User: Which surface of the ApeI dehydratase-like domain-containing protein does this 63-residue minibinder cover?

Target: MSVAFATPLNRTVQTLERRPDGATTRLTVGADEQVFRGHYPDFPIFPGVCLVETVHHAALANPPAEEGQPVLTAVESVRFLSPVFPDDEVTVELEWKLKAGAWKAHAALSTPRGRTAQIRLGYELREAT

Starting binder: GFHLRVTPEEVKKIFEKGKEIVPKLYEEFKKQGKSSEKEFREFIREVLKKEPELALIFPVADQ

This is the structural model for those sequences.
Amino acid sequence: MSVAFATPLNRTVQTLERRPDGATTRLTVGADEQVFRGHYPDFPIFPGVCLVETVHHAALANPPAEEGQPVLTAVESVRFLSPVFPDDEVTVELEWKLKAGAWKAHAALSTPRGRTAQIRLGYELREAT
Amino acid sequence: GFHLRVTPEEVKKIFEKGKEIVPKLYEEFKKQGKSSEKEFREFIREVLKKEPELALIFPVADQ
Repeated sequence: MSVAFATPLNRTVQTLERRPDGATTRLTVGADEQVFRGHYPDFPIFPGVCLVETVHHAALANPPAEEGQPVLTAVESVRFLSPVFPDDEVTVELEWKLKAGAWKAHAALSTPRGRTAQIRLGYELREAT
Repeated sequence: GFHLRVTPEEVKKIFEKGKEIVPKLYEEFKKQGKSSEKEFREFIREVLKKEPELALIFPVADQ
């Protein structure tokens, strides 16, 4: 189950490559996203909450273990490097780390113009139903 | 920089708060007689120094 932070994303996060401890995913941010109507009349910029949600979807699609579902427990670090605009393709390089019994998702986000954000999320694995 | 540690529920609350804040900040920016995206980002960076959690709404580069 995804955690809804904001207006639902219009498009699905797609996994381009799955690795033992991570993944590469992509999301095309459509100019038709409703979030742009309120974020910022002359300067449409994809909100940070939506970038966090993008990483969360990548994590749910690419869990760190074969058993269990990741449950988001914390947004541990968010650093924004450059804005994401309408029609950008956002690539997430996801890396799972196990620290002190808790799973951490470290994400580096980019577009063709360069790095856009670094996001770290905390998870617990819960038994799937 | 604008490094945040928040719960998922706090993220939702911050985004809802933004619906009230965004129009006010945009009007304040326009009163400065500035109009460029670079100037808007600089204005937002100053806001974020006081309220860093708003970076979840205004994702600008930290300085």

Reply: It covers the target's strand from L72 to F80, the loop around Y40 and F43, and a largely nonpolar patch including F5, P47 and V49. All structures and outcomes here are computed predictions, with no binding measurements behind them. Each round makes replacements in the parent, the best binder so far.

User: What does L4->I do?

Reply: It ranks about the same, so the parent stays. Either residue hydrogen-bonds to target S77 backbone to backbone, which needs no particular side chain.

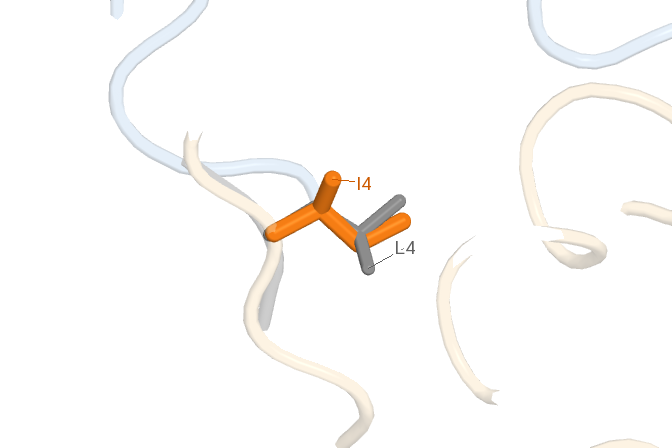
Binder L4->I, with the old side chain gray and the new orange; target residues, blue in close-ups, are too distant to appear here. Dashes in these pictures mark polar contacts in a single prediction; the text goes by what most predictions agree on, which may be fewer bonds.

User: And R5->K with Y26->F?

Reply: The ranking holds level, and neither is kept. Lysine still touches target E76 but loses arginine's salt bridge. Phenylalanine stays against target P41 and F43, without a hydroxyl to bond to D42. Binder D62's salt bridge to target R79 also goes, suggesting these polar links contribute little.

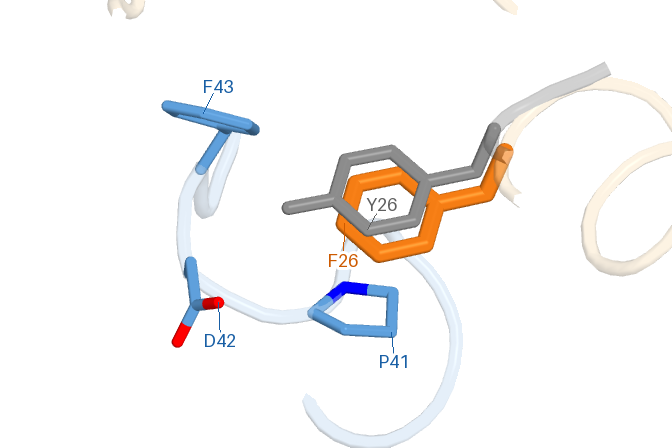
Binder Y26->F beside target P41, D42 and F43.

User: What about F15->Y with Y26->I?

Reply: This pair roughly ties with the parent and is dropped. Tyrosine keeps target A6 and V49 but loses H39 and P47, while isoleucine gives up the target's P41 to F43 stretch. New contacts may compensate, including a salt bridge from binder K30 to target D42.

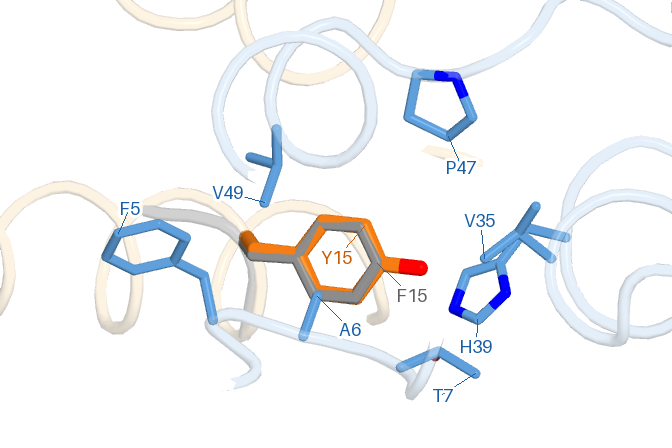
Binder F15->Y among target A6, H39, P47 and V49.

User: How do V6->L and I57->L fare?

Reply: They make no appreciable difference, and the parent stands. Their backbone bonds to target V75 and Y40, respectively, persist. Binder F2 gains a backbone bond to target V78 as binder L4 loses its bond to target S77, possibly an even trade.

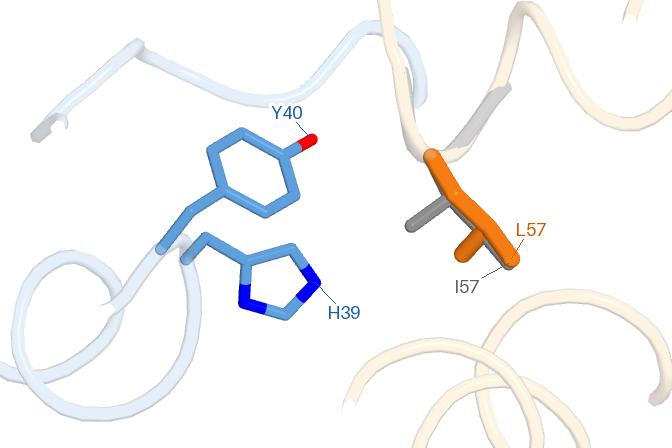
Binder I57->L near target H39 and Y40.

User: What happens with D62->L?

Reply: The rank hardly moves, so aspartate stays. Leucine forfeits the salt bridge to target R79 and finds no lasting partner, and binder R5's bridge to target E76 disappears too. Both charge pairs again look dispensable.

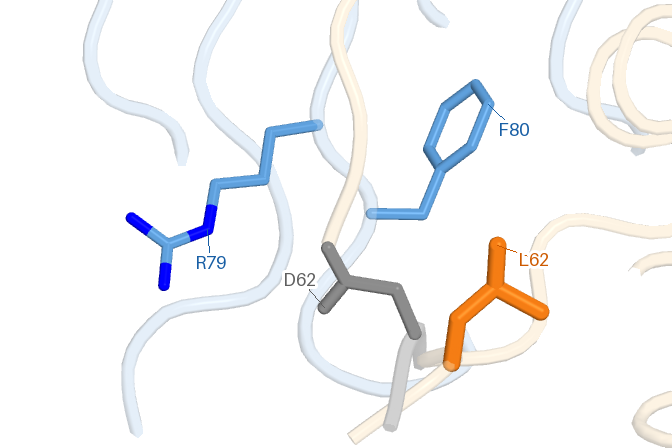
Binder D62->L with target R79 and F80.

User: And F2->Y with R5->Y?

Reply: Together they rank better and become the new parent. Where binder F2 only grazed the target strand, Y2 lies against V78 and bonds to its backbone. Binder Y5 trades the salt bridge for backbone bonds to target V75 and E76, and binder L4 shifts its bond from target S77 to E76. Better backbone pairing plausibly explains the gain, though neither replacement can be credited alone.

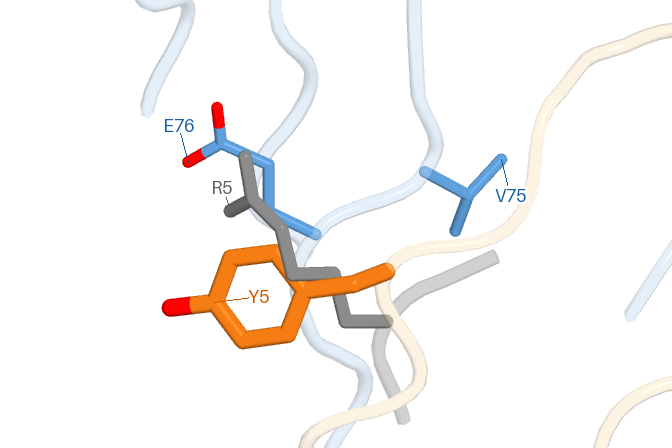
Binder R5->Y alongside target V75 and E76.

User: What comes of P8->T with F15->N?

Reply: That design ranks worse and is discarded. In the parent's first helix, P8 rests on target F5, L72 and T73, and F15 on target A6, H39 and V49. The variant cannot be placed reliably, so blaming lost nonpolar contact is only an inference.

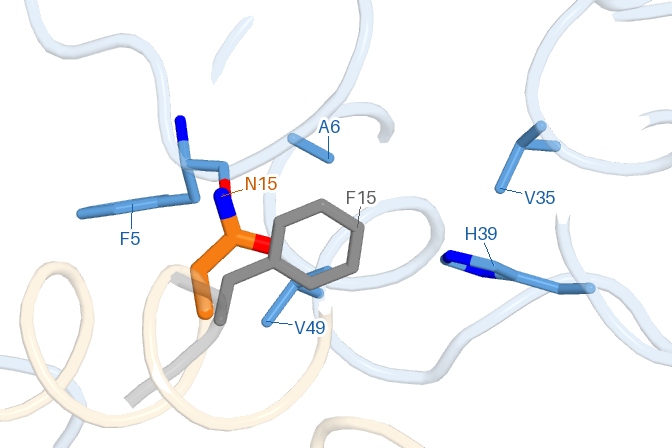
Binder F15->N with target F5, A6, H39 and V49.

User: How about A61->P?

Reply: It ranks on a par with the parent and is not adopted in this round. Alanine and proline both touch target L81 from the binder's tail.

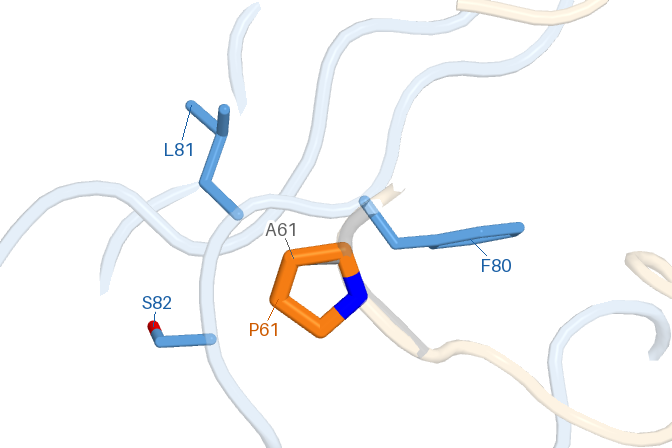
Binder A61->P near target F80, L81 and S82.

User: What does F15->N do alone?

Reply: It ranks worse, so phenylalanine stays. Asparagine keeps target V49 but loses A6 and H39, while binder P8 and V11 let go of target F5 and V49, respectively. A small polar amide seems a poor substitute for a ring on this greasy patch.

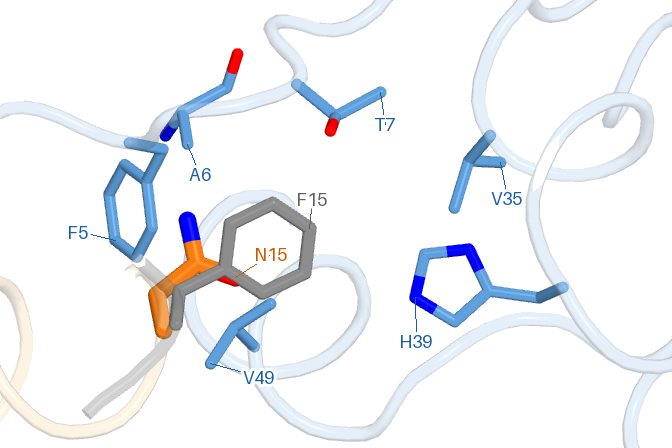
Binder F15->N among target A6, V35, H39 and V49.

User: And F58->V?

Reply: Valine ranks worse and is rejected. Both residues touch target Y40, although binder F15 now loses target H39. An aromatic ring may cover the tyrosine more fully than a short, branched side chain.

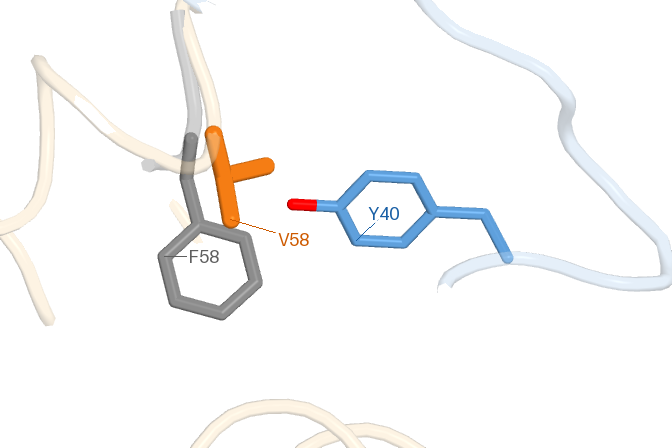
Binder F58->V beside target Y40.

User: What about Y5->R with L56->H?

Reply: The pair ranks far worse, and the parent is retained. Binder Y5 had paired with the target strand, and L56 with the backbone of target G48 and V49; the variant has no dependable bound arrangement. Since the starting binder accommodated arginine, suspicion falls on histidine, but this round does not isolate it.

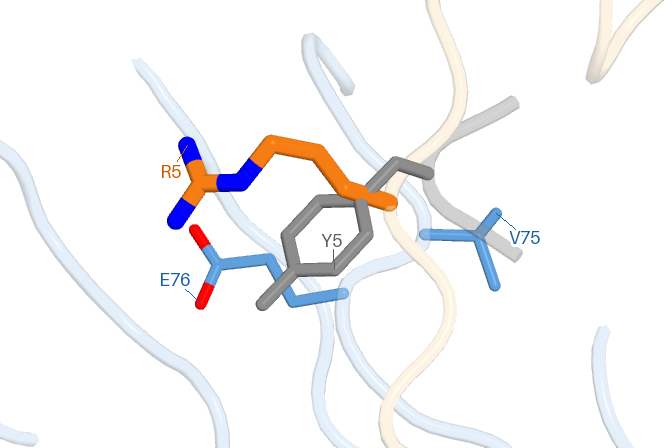
Binder Y5->R next to target V75 and E76.

User: How does F58->I fare?

Reply: It ranks worse, leaving F58 in place. Isoleucine still meets target Y40, while binder Y2 no longer rests against target V78. Taken with valine, this suggests that being hydrophobic is insufficient here, and that ring shape or size matters.

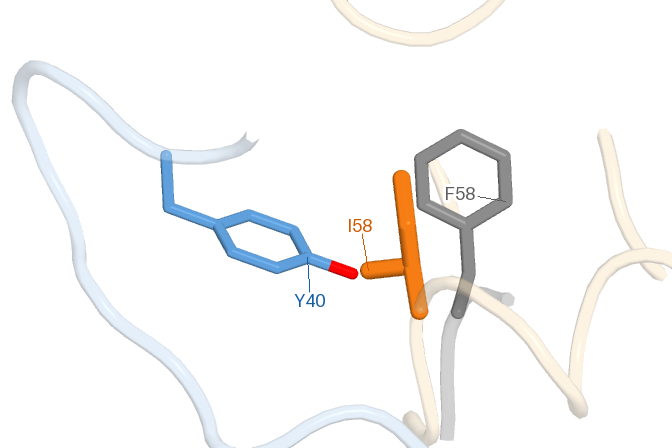
Binder F58->I beside target Y40.

User: And A55->F?

Reply: This replacement ranks worse and is set aside. Alanine in the binder's third helix sits against target F80. A bulky ring may not fit there, but the variant's placement is too uncertain to tell.

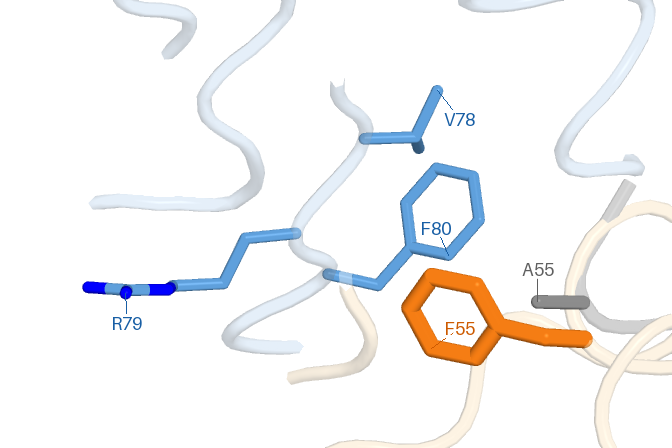
Binder A55->F with target V78, R79 and F80.

User: What does F29->Y do?

Reply: Tyrosine ranks worse, so it is not kept. Phenylalanine leans on target F43, which tyrosine only brushes, and the binder loses some backbone pairing along the target strand. The added hydroxyl may disturb how the binder sits.

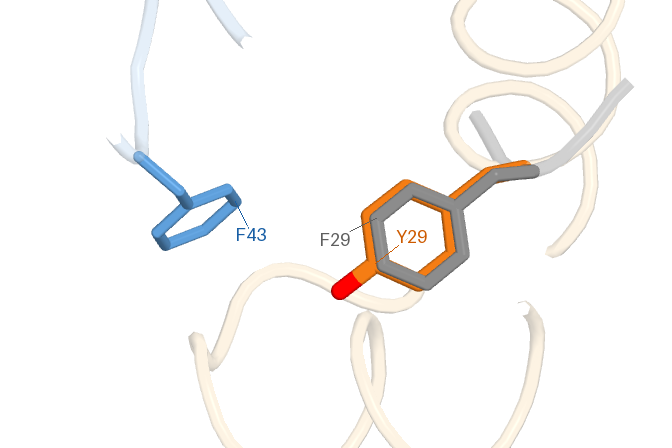
Binder F29->Y near target F43.

User: How about F15->W?

Reply: Tryptophan ranks better and is carried forward. It keeps target A6, H39 and V49 and reaches P47, which phenylalanine misses in this parent. Its larger ring system probably fills the patch more completely.

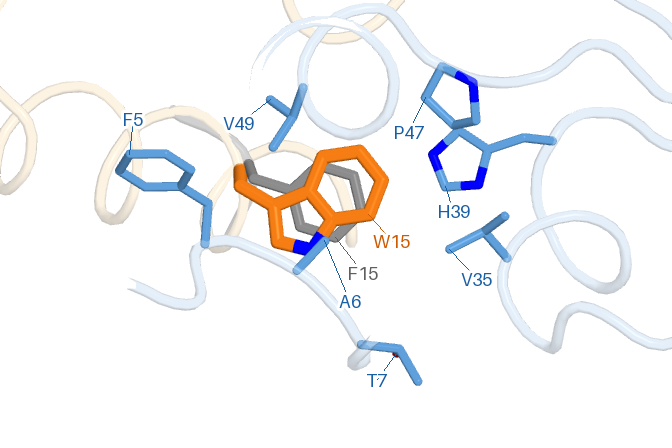
Binder F15->W among target A6, H39, P47 and V49.

User: And E37->L with V60->F?

Reply: The combination ranks better, and both enter the parent. Leucine, in the second helix, retains glutamate's contact with target F43 and adds F85. Valine barely reached target F80, whereas phenylalanine lies against Y40, I45 and P83. Both bring nonpolar surface to nonpolar partners, a likely benefit, though their separate shares are unknown.

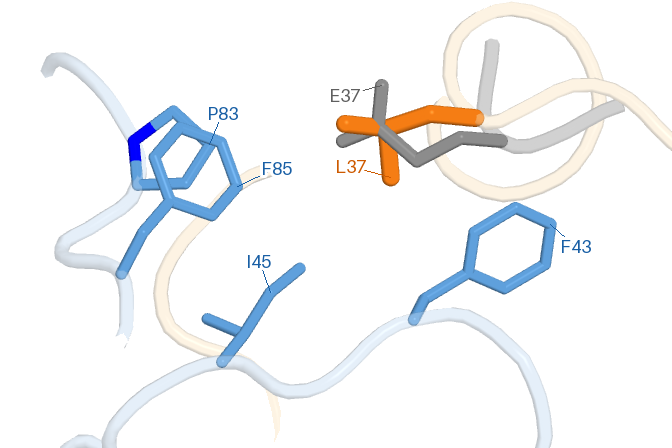
Binder E37->L with target F43, I45, P83 and F85.

User: What happens with W15->Y?

Reply: The design ranks worse, so tryptophan remains. Tyrosine holds target A6, H39 and V49 but misses V35 and P47, both touched by tryptophan in this parent. That fits a preference for a broad ring.

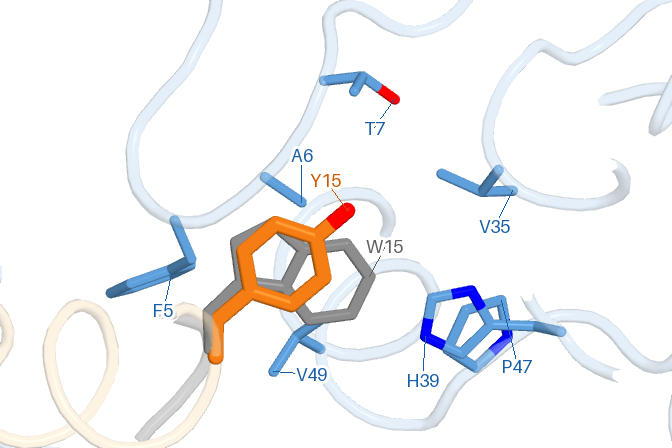
Binder W15->Y among target V35, H39, P47 and V49.

User: What does A61->P do in this parent?

Reply: Here it ranks better and is kept. Alanine now has no stable target contact, and proline restores the one with target L81, although a few contacts elsewhere lapse. Proline restricts the backbone and may steady the tail. Earlier, alanine already touched L81, which could explain why the same replacement changed little then.

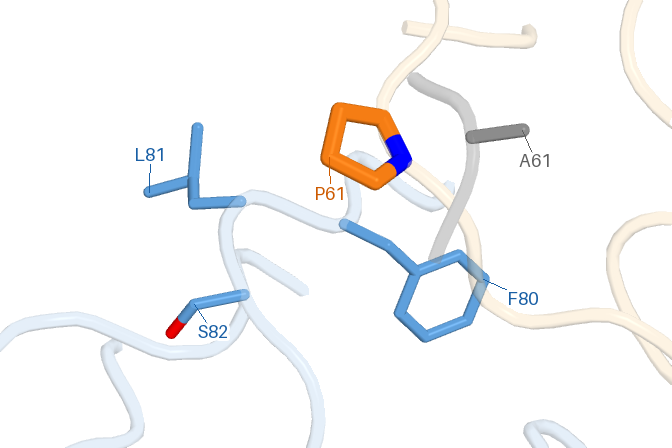
Binder A61->P near target F80, L81 and S82.

User: Which design is best overall?

Reply: The one carrying F2->Y, R5->Y, F15->W, E37->L, V60->F and A61->P. It ranks far better than the start, and its interface is predicted with confidence.

Its sequence: GYHLYVTPEEVKKIWEKGKEIVPKLYEEFKKQGKSSLKEFREFIREVLKKEPELALIFPFPDQ

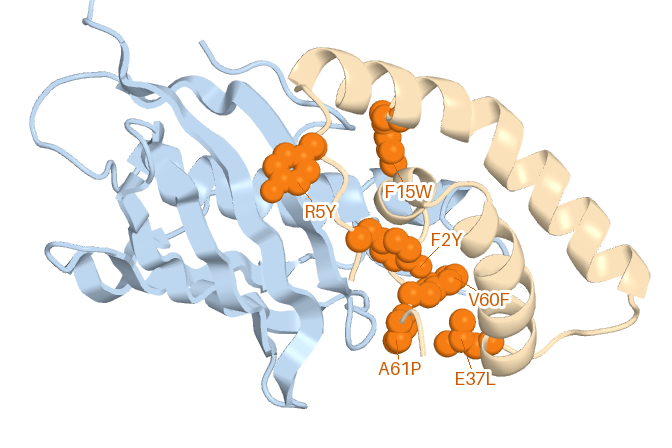
The whole final complex, with the target pale blue, the binder pale orange and side chains that differ from the start as orange spheres.

User: So what does this target want from a binder?

Reply: The predictions favor backbone pairing between binder residues 2 to 6 and the target's V75 to V78 strand, with tyrosines at 2 and 5 helping as a pair. At binder position 15 they favor a broad aromatic over target P47 and V49, with tryptophan the best of those tried.

Around target Y40, F43 and I45, they favor phenylalanine at binder positions 29 and 58, and leucine at 37 together with phenylalanine at 60. In that setting, proline at 61 suits target L81. Binder P8, L56 and P59 also sit in the modelled interface, though none is varied alone.

The predictions argue against a small polar residue at binder position 15, tyrosine at 29, a bulky ring at 55, valine or isoleucine at 58, and especially arginine at 5 combined with histidine at 56. Salt bridges to target E76 and R79 appear to matter less than backbone pairing and close nonpolar fit.